# Antibody variants against a YdhG-like domain-containing protein

The antibody Fv described here covers a largely helical surface of a YdhG-like domain-containing protein from Actinomycetota, where methionines and valines lie among polar and charged residues. All structures and outcomes are computed predictions, and no binding has been measured.

Target sequence: MSKREVDSYIANQSEPNKSNLKLMRQLILEIEPTLKQGIAYGIPAFKLDKDVVCGIAARKNGCSFYPFSGSVLAALRTDLVKYKQTKSALHFQTPLPKTLVRKLMTQRMVQIMVKKKRK

Starting design: VH: QVQLVQSGAEVKKPGASVKVSCKASGYTFTNLFINWMRQAPGQGLEWMGWIYPYYGYTKYADKFQGRVTFTLDTSISTAYMELSRLRSDDTAVYYCARFNVYELYFDYWGQGTLVTVSS VL: DVVMTQSPLSLPVTLGQPASISCRSSQSIVPNSIFTSLHWYLQKPGQSPQLLIYKISNRASGVPDRFSGSGSGTDFTLKISRVEAEDVGVYYCMQQTLATSTFGQGTKLEIK

Modelled complex:
Amino acid sequence: MSKREVDSYIANQSEPNKSNLKLMRQLILEIEPTLKQGIAYGIPAFKLDKDVVCGIAARKNGCSFYPFSGSVLAALRTDLVKYKQTKSALHFQTPLPKTLVRKLMTQRMVQIMVKKKRK
Amino acid sequence: QVQLVQSGAEVKKPGASVKVSCKASGYTFTNLFINWMRQAPGQGLEWMGWIYPYYGYTKYADKFQGRVTFTLDTSISTAYMELSRLRSDDTAVYYCARFNVYELYFDYWGQGTLVTVSS
Amino acid sequence: DVVMTQSPLSLPVTLGQPASISCRSSQSIVPNSIFTSLHWYLQKPGQSPQLLIYKISNRASGVPDRFSGSGSGTDFTLKISRVEAEDVGVYYCMQQTLATSTFGQGTKLEIK
């Protein structure tokens, strides 16, 4: 059911966003197969248990990747120098490299872990 | 060349505190976790916890919670482990190790610091 | 918390013969997760531990191909096809998450 909701979201997008989101979804699940997909905050999102790890969305001009933390983007500043971003989203016109997505997801998972286990 | 160089051996009385230093070189200190382990004479390795220099966040193993503190001096790329209320069974070699969060292993270890607690 | 159990704890081996060390985790380890993995470390006499096998079966840089790792779920094995004198030391399996590290008790490998 949650996969069906993500399928529907992506199917409603125009090209090239539709194809790029399909590739990004595949890439995210390849990096961490145990994630559950669904809609969160109105966009495709990928969860470990109840924690949202990342999200992807179409924009008018391109797509966005959401690590759901500005501190994740800040921690990877040197890796992100050539990408447009806001405080909460990384913008892309073509699928992000696997190594970069893995770093973004890993840093978000570190943040989730640290906040839950903080002394 | 990546190196972790620890402070020298210490002899302490029960009830005292000890502070072991771990100076990092050959990489950007704030990018990687520093973990602390110990090994009592003739015994196995025991994980004590970590500090993430980028955020300053710490995690302590339950056994050491309340007695151990990890700190940093980023100006000299140095991590510290302080263990208080020492007991004779705290006699051990203490190691720092660099953690690669993306590969999930310790890639470089300090040389070890012997702490002897005796009356 | 995770408990890692090694067997045997003492392993005397004749030079040139094979050796095998078992490691059991109290919790299942997902093979391709970026959250958790299983590693093997070797601590040679008088030295700091060094990475031997990472993510179940991958040899670390400079590790000879006589070392191999295998396993799944809760049961993991380190094998040495032909033991050499330089292989003496204590072998640790370790379950690693982003949050915690758990070592097995160690297996002391000695030459008979």
């Amino acid at each position: 059911m949650s996969k069906r909701e993500v399928d529907s979201y992506i199917a409603n997008q125009s090209e090239p966003n539709k194809s790029n989101l399909k590739l990004m979804r595949q890439l995210i699940l390849e990096i961490e197969p145990t994630l559950k997909q669904g809609i969160a905050y109105g966009i495709p999102a990928f969860k470990l248990d109840k924690d949202v790890v990342c999200g992807i969305a179409a924009r008018k001009n391109g797509c966005s990747f959401y690590p759901f933390s500005g501190s994740v983007l800040a921690a990877l500043r040197t890796d992100l120098v050539k990408y447009k971003q806001t405080k909460s989203a990384l913008h892309f016109q073509t699928p992000l490299p696997k190594t970069l997505v893995r770093k973004l997801m890993t840093q978000r998972m570190v943040q989730i872990m640290v906040k839950k286990k903080r002394k | 060349q990546v190196q972790l160089v620890q402070s020298g051996a210490e002899v302490k009385k029960p009830g005292a505190s000890v502070k072991v230093s771990c100076k990092a070189s050959g990489y950007t200190f704030t990018n990687l976790f520093i973990n602390w382990m110990r090994q009592a004479p003739g015994q196995g390795l025991e994980w004590m916890g970590w500090i993430y220099p980028y955020y300053g966040y710490t995690k302590y193993a339950d056994k050491f919670q309340g007695r151990v503190t990890f700190t940093l001096d980023t100006s000299i790329s140095t991590a510290y482990m302080e263990l208080s209320r020492l007991r004779s069974d705290d006699t051990a070699v203490y190691y720092c190790a660099r953690f690669n969060v993306y590969e999930l292993y310790f890639d470089y270890w300090g040389q070890g610091t012997l702490v002897t607690v005796s009356s | 918390d995770v408990v890692m159990t090694q067997s045997p704890l003492s392993l005397p081996v004749t030079l040139g013969q094979p050796a095998s060390i078992s490691c059991r985790s109290s919790q299942s380890i997902v093979p391709n997760s970026i959250f958790t993995s299983l590693h093997w470390y070797l601590q040679k006499p008088g030295q700091s531990p060094q990475l031997l096998i990472y993510k179940i079966s991958n040899r670390a840089s400079g590790v000879p191909d006589r070392f191999s790792g295998s396993g799944s779920g809760t049961d993991f094995t380190l094998k040495i096809s032909r033991v050499e004198a330089e292989d003496v030391g204590v072998y640790y399996c370790m379950q690693q998450t982003l949050a915690t590290s758990t070592f097995g008790q160690g297996t002391k490998l000695e030459i008979k």

Binder residues carry H: for the heavy chain or L: for the light chain, and target residues have no prefix. Numbering is sequential along each chain. Each variant is built on the current lead and compared with it, and mutations carry forward only where stated.

## 1. H:Y52T

In CDR-H2, H:Y52 rests against V110 on a target helix. For this binder, H:Y52T is predicted to be roughly binding-neutral. Threonine makes no lasting contact, suggesting that the ring contributes little in the starting design, which remains the lead.

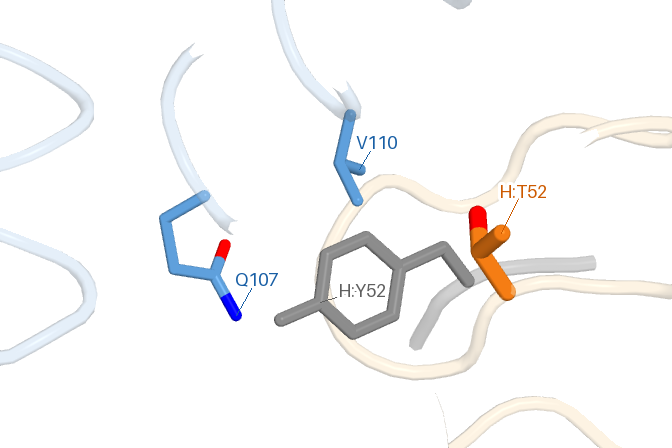
H:Y52T near Q107 and V110, with the old side chain gray, the new one orange and target residues blue. In every panel, a dashed line is a polar contact in that particular model; only those that persist from model to model count as bonds in the text.

## 2. H:V101F

H:V101 in CDR-H3 contacts T106. Introduced into the current lead, H:V101F produces a predicted gain in binding and is carried forward. Phenylalanine lies against Q107 and V110, and its broader coverage of the helix probably outweighs a lost hydrogen bond between H:Y57 and R118.

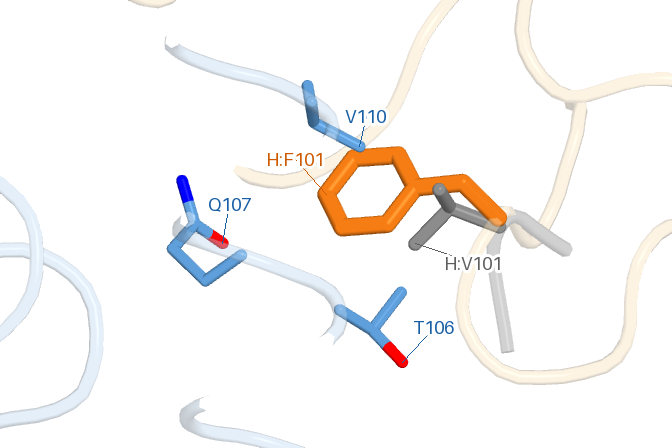
H:V101F with target residues T106, Q107 and V110.

## 3. L:S33K and L:F35P

In CDR-L1, L:S33 hydrogen-bonds to E32, while L:F35 meets E32, L48 and M109. Together, L:S33K and L:F35P are a major setback for predicted binding. The variant cannot be placed reliably on the target. Proline removes an aromatic ring and may distort the loop, but neither mutation is tested alone.

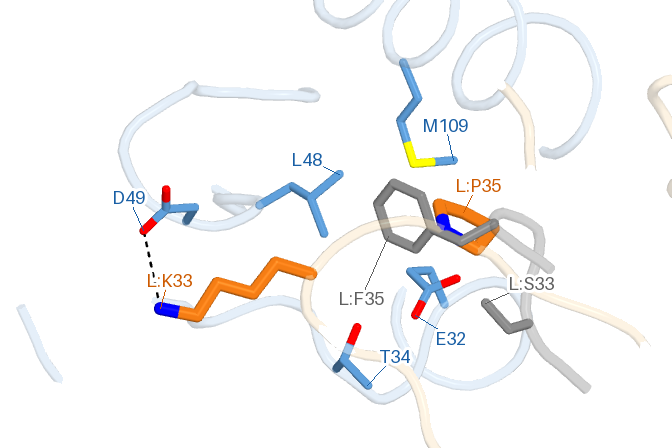
L:F35P and L:S33K near E32, L48 and M109.

## 4. H:Y52M and H:T58Y

H:Y52 now hydrogen-bonds to Q107 as well as touching V110, and H:T58 grazes R118. Predicted binding strength for this variant is far lower than for the current lead. No dependable pose emerges. The tyrosine's hydrogen bond, absent when threonine was tolerated, may matter here, though the pairing leaves the cause open.

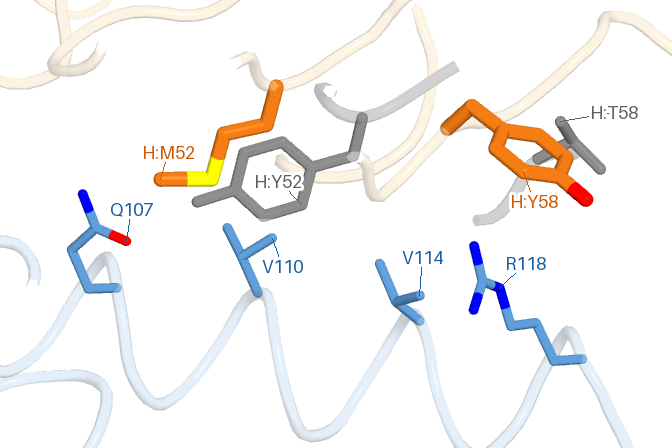
H:Y52M and H:T58Y with Q107, V110, V114 and R118.

## 5. H:Y54G, H:Y102L and L:I34R

H:Y54 touches A75, and H:Y102 lies against K103 and T106 while hydrogen-bonding to Q107. L:I34 contacts E32, R102 and M105. For this binder, the three mutations are predicted to hinder binding severely. The bound arrangement is uncertain. Losing two rings and placing arginine near R102 could each contribute.

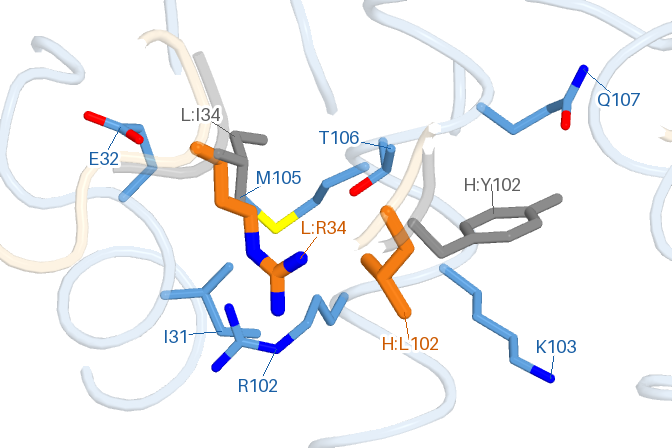
L:I34R and H:Y102L, laid onto the earlier design's pose, near E32, R102, T106 and Q107.

## 6. H:F33I

H:F33 in CDR-H1 covers V110, M113 and V114. Introduced into the current lead, H:F33I produces a loss in modelled binding. Isoleucine only brushes V110, while H:W50 loses M113 and H:Y55 loses V114. The branched side chain may fit poorly among these aromatic neighbours.

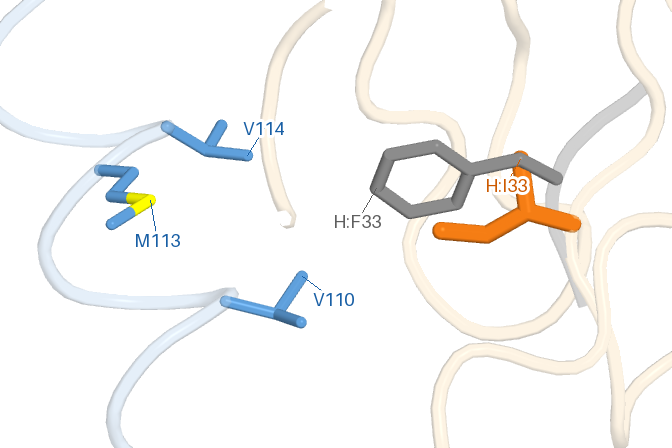
H:F33I beside V110, M113 and V114.

## 7. L:A99G

L:A99 in CDR-L3 sits against M113. In this binder, L:A99G is a large setback for predicted binding. Glycine scarcely reaches M113, and H:W50 and H:Y52 each lose an interaction, although H:Y57 regains its bond to R118. The methyl group probably both fills space and steadies the loop.

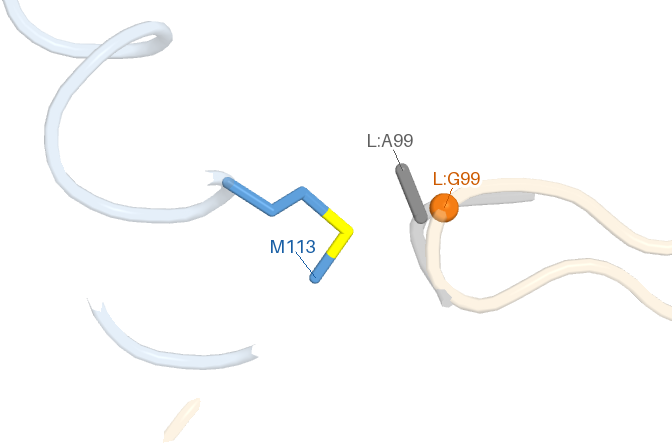
L:A99G beside target residue M113.

## 8. H:K59V and L:L98D

H:K59 lies against K117, and L:L98 against M109. Computed binding strength for this variant falls far below that of the current lead. Its placement is unreliable. Burying aspartate against methionine is a plausible cost, but its effect cannot be separated from that of H:K59V.

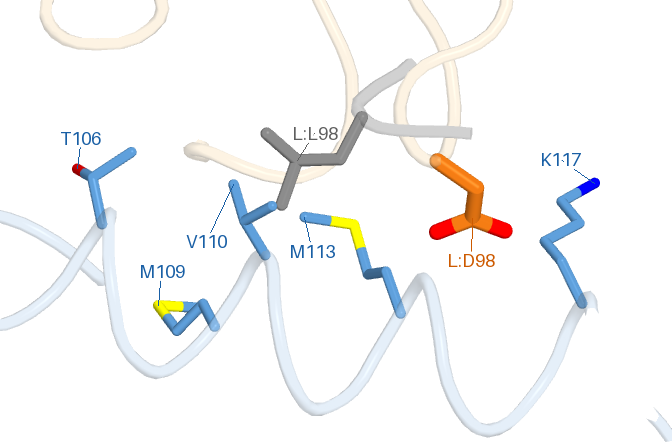
L:L98D with T106, M109, V110 and M113.

## 9. H:F33M and H:Y102R

H:F33 contacts V110, M113 and V114, while H:Y102 engages K103, T106 and Q107. For this binder, the pair is expected to hinder binding. Methionine retains only V110, and arginine trades the tyrosine's contacts for a backbone hydrogen bond to R102. New CDR-H2 contacts with A74, A75 and Q107 apparently fail to offset the lost packing.

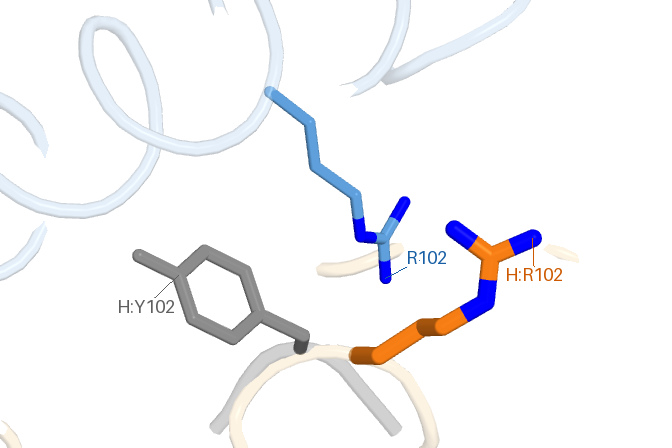
H:Y102R near the target's R102, with the old binder laid onto the new pose.

## 10. L:L98I

L:L98 rests on M109. Introduced into the current lead, L:L98I produces a predicted loss in binding. Isoleucine reaches M109, V110 and M113, but H:F33 and H:W50 lose M113, and H:Y55 loses V114. Its different branching may gain local contact at the heavy chain's expense.

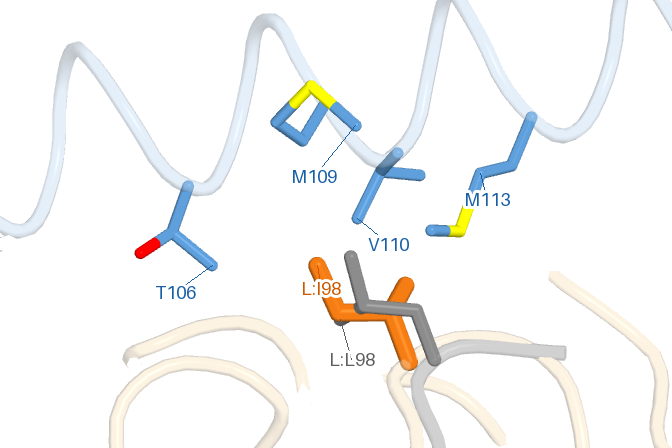
L:L98I among T106, M109, V110 and M113.

## 11. H:Y102M, L:F35H and L:L98Y

H:Y102 meets K103, T106 and Q107. L:F35 touches E32 and L48 and shares M109 with L:L98. Together, these mutations are a severe setback for modelled binding. Without a trustworthy pose, the cause is unclear, though a more polar histidine and a bulkier tyrosine may both suit M109 poorly.

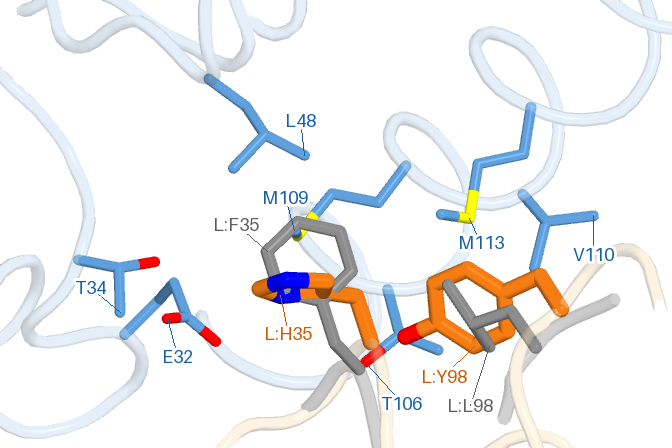
L:F35H and L:L98Y near E32, L48, M109 and M113.

## 12. H:F33M and H:Y57D

H:F33 spans V110, M113 and V114, and H:Y57 in CDR-H2 leans on V114 and R118. Predicted binding strength for this variant is higher than for the current lead, which it replaces. Aspartate keeps both contacts and forms a salt bridge with R118, while methionine only skims V110 and M113. H:Y54 gains hydrogen bonds to the S71 and A75 backbones. Charge pairing is a plausible contributor, but this variant alone cannot assign credit.

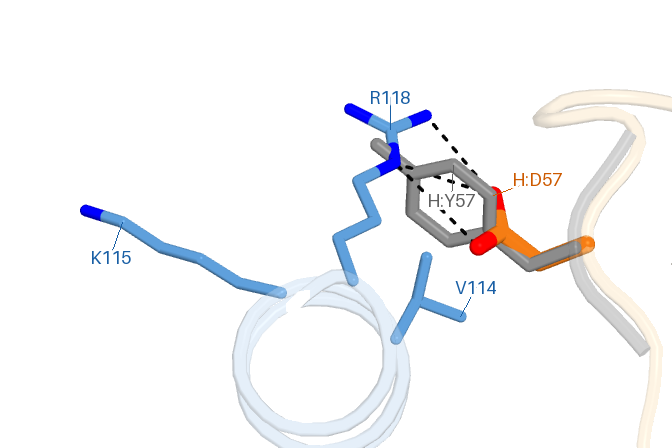
H:Y57D with V114, K115 and R118.

## 13. L:N32K, L:F35L and L:A99I

L:N32 lightly touches I31, E32 and P33. L:F35 contacts E32, L48 and M109, and L:A99 contacts M113. For this binder, the combination is predicted to hinder binding. Leucine misses M109, and although isoleucine adds K117, H:W50 loses M113 and hydrogen bonds to S71 disappear. A poorer fit around the two methionines may be responsible.

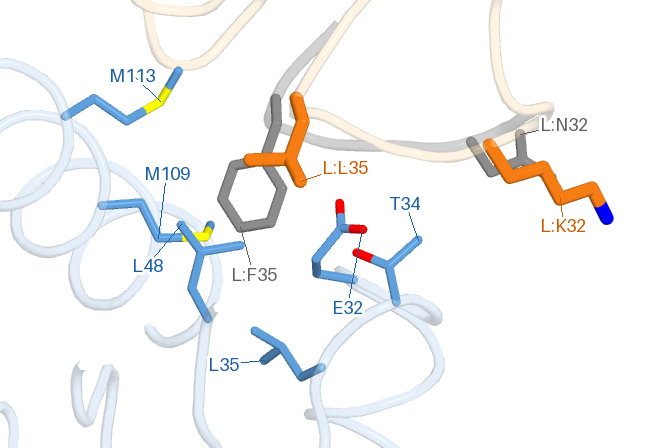
L:F35L and L:N32K near E32, L48 and M109.

## 14. H:T58Y, H:K59N and H:E103R

H:T58 grazes K117, H:K59 lies against it, and H:E103 has no persistent contact in the current lead. Introduced together, the mutations produce a computed gain in binding, and all carry forward. H:N59 hydrogen-bonds to K117, while H:Y58 and H:R103 make no steady contact and L:I34 loses some packing. The new bond may help, but the contacts do not clearly explain the gain.

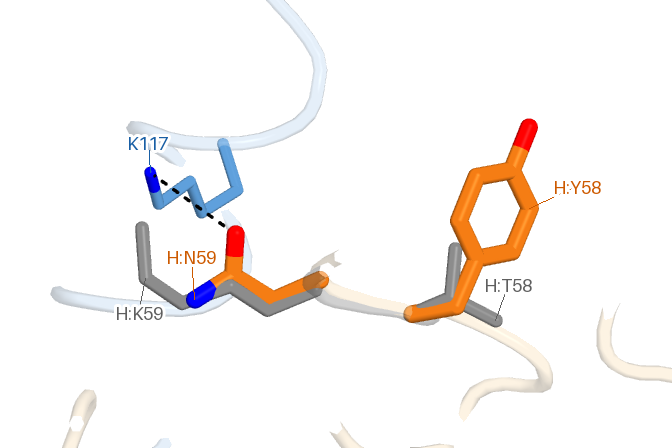
H:K59N and H:T58Y beside K117.

## 15. H:D57Y

H:D57 touches V114 and pairs with the charge of R118. In this binder, the reversion H:D57Y is a large setback for predicted binding. Tyrosine keeps V114 but loses R118, and H:Y55 slips off V114. This single mutation isolates the aspartate's value, which probably comes from its salt bridge.

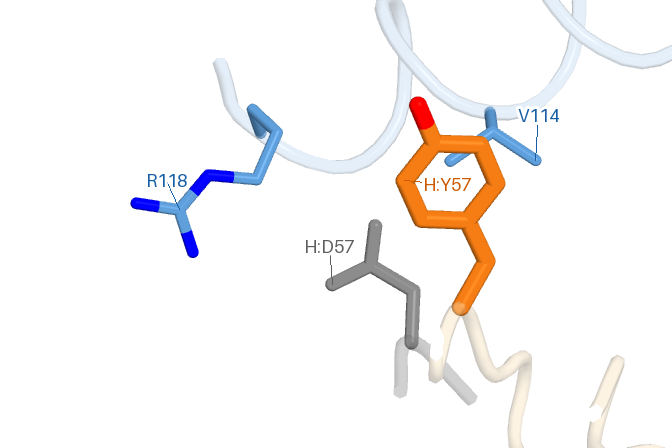
H:D57Y with V114 and R118.

## 16. H:N31K and H:N59K

H:N31 in CDR-H1 has no stable target contact, whereas H:N59 hydrogen-bonds to K117. Modelled binding strength for this variant exceeds that of the current lead, and both mutations are kept. H:K31 hydrogen-bonds to the A75 backbone, and H:K59 still touches K117 without that position's former bond. Lysine's longer reach at H:31 may explain the gain, although it is not tested alone.

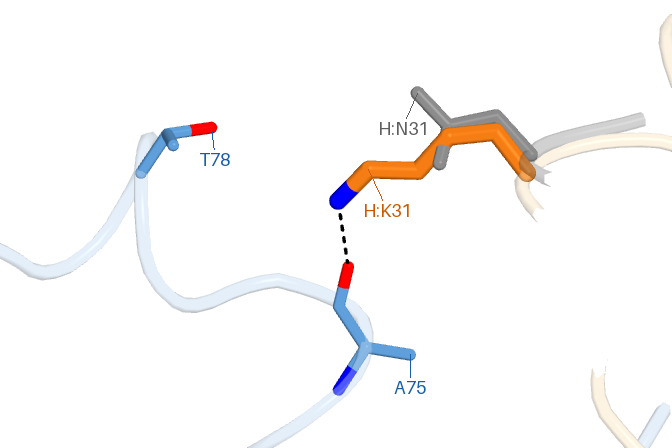
H:N31K near A75 and T78.

## The final design and what the target favors

Variant 16 is the best overall, with predicted binding far better than that of the starting design. It carries H:N31K, H:F33M, H:Y57D, H:T58Y, H:V101F and H:E103R, and its light chain is unchanged.

Final design: VH: QVQLVQSGAEVKKPGASVKVSCKASGYTFTKLMINWMRQAPGQGLEWMGWIYPYYGDYKYADKFQGRVTFTLDTSISTAYMELSRLRSDDTAVYYCARFNFYRLYFDYWGQGTLVTVSS VL: DVVMTQSPLSLPVTLGQPASISCRSSQSIVPNSIFTSLHWYLQKPGQSPQLLIYKISNRASGVPDRFSGSGSGTDFTLKISRVEAEDVGVYYCMQQTLATSTFGQGTKLEIK

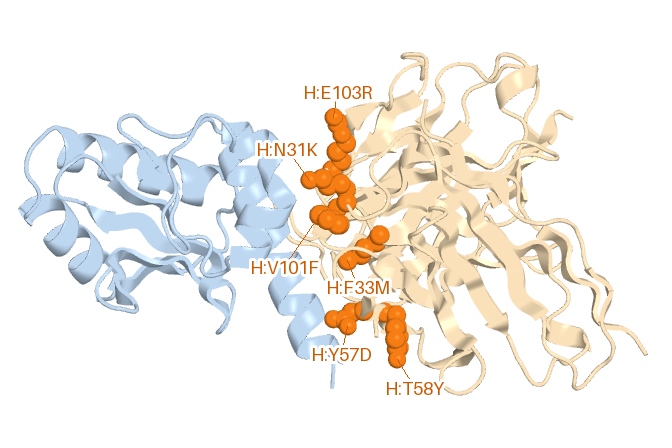
The final complex, with the target pale blue, the binder pale orange and side chains that differ from the start as orange spheres.

The predictions favor closely fitted nonpolar side chains over M109, V110, M113 and V114, bordered by polar partners. Single mutations give the clearest support to phenylalanine at H:101 over Q107 and V110, aspartate at H:57 opposite R118, leucine at L:98 against M109, and alanine at L:99 against M113.

Other preferences rest on modelled contacts or combined mutations and are less certain. These include aromatic rings at H:50, H:102 and L:35, a nonpolar side chain at L:34, and hydrogen-bond donors at H:31, H:54 and H:55 reaching toward S71 and A75.

The predictions disfavor glycine at L:99, a return to tyrosine at H:57, and isoleucine at H:33 or L:98, where neighbouring contacts suffer. More tentatively, they argue against placing charge next to M109 or removing the rings at H:102 and L:35.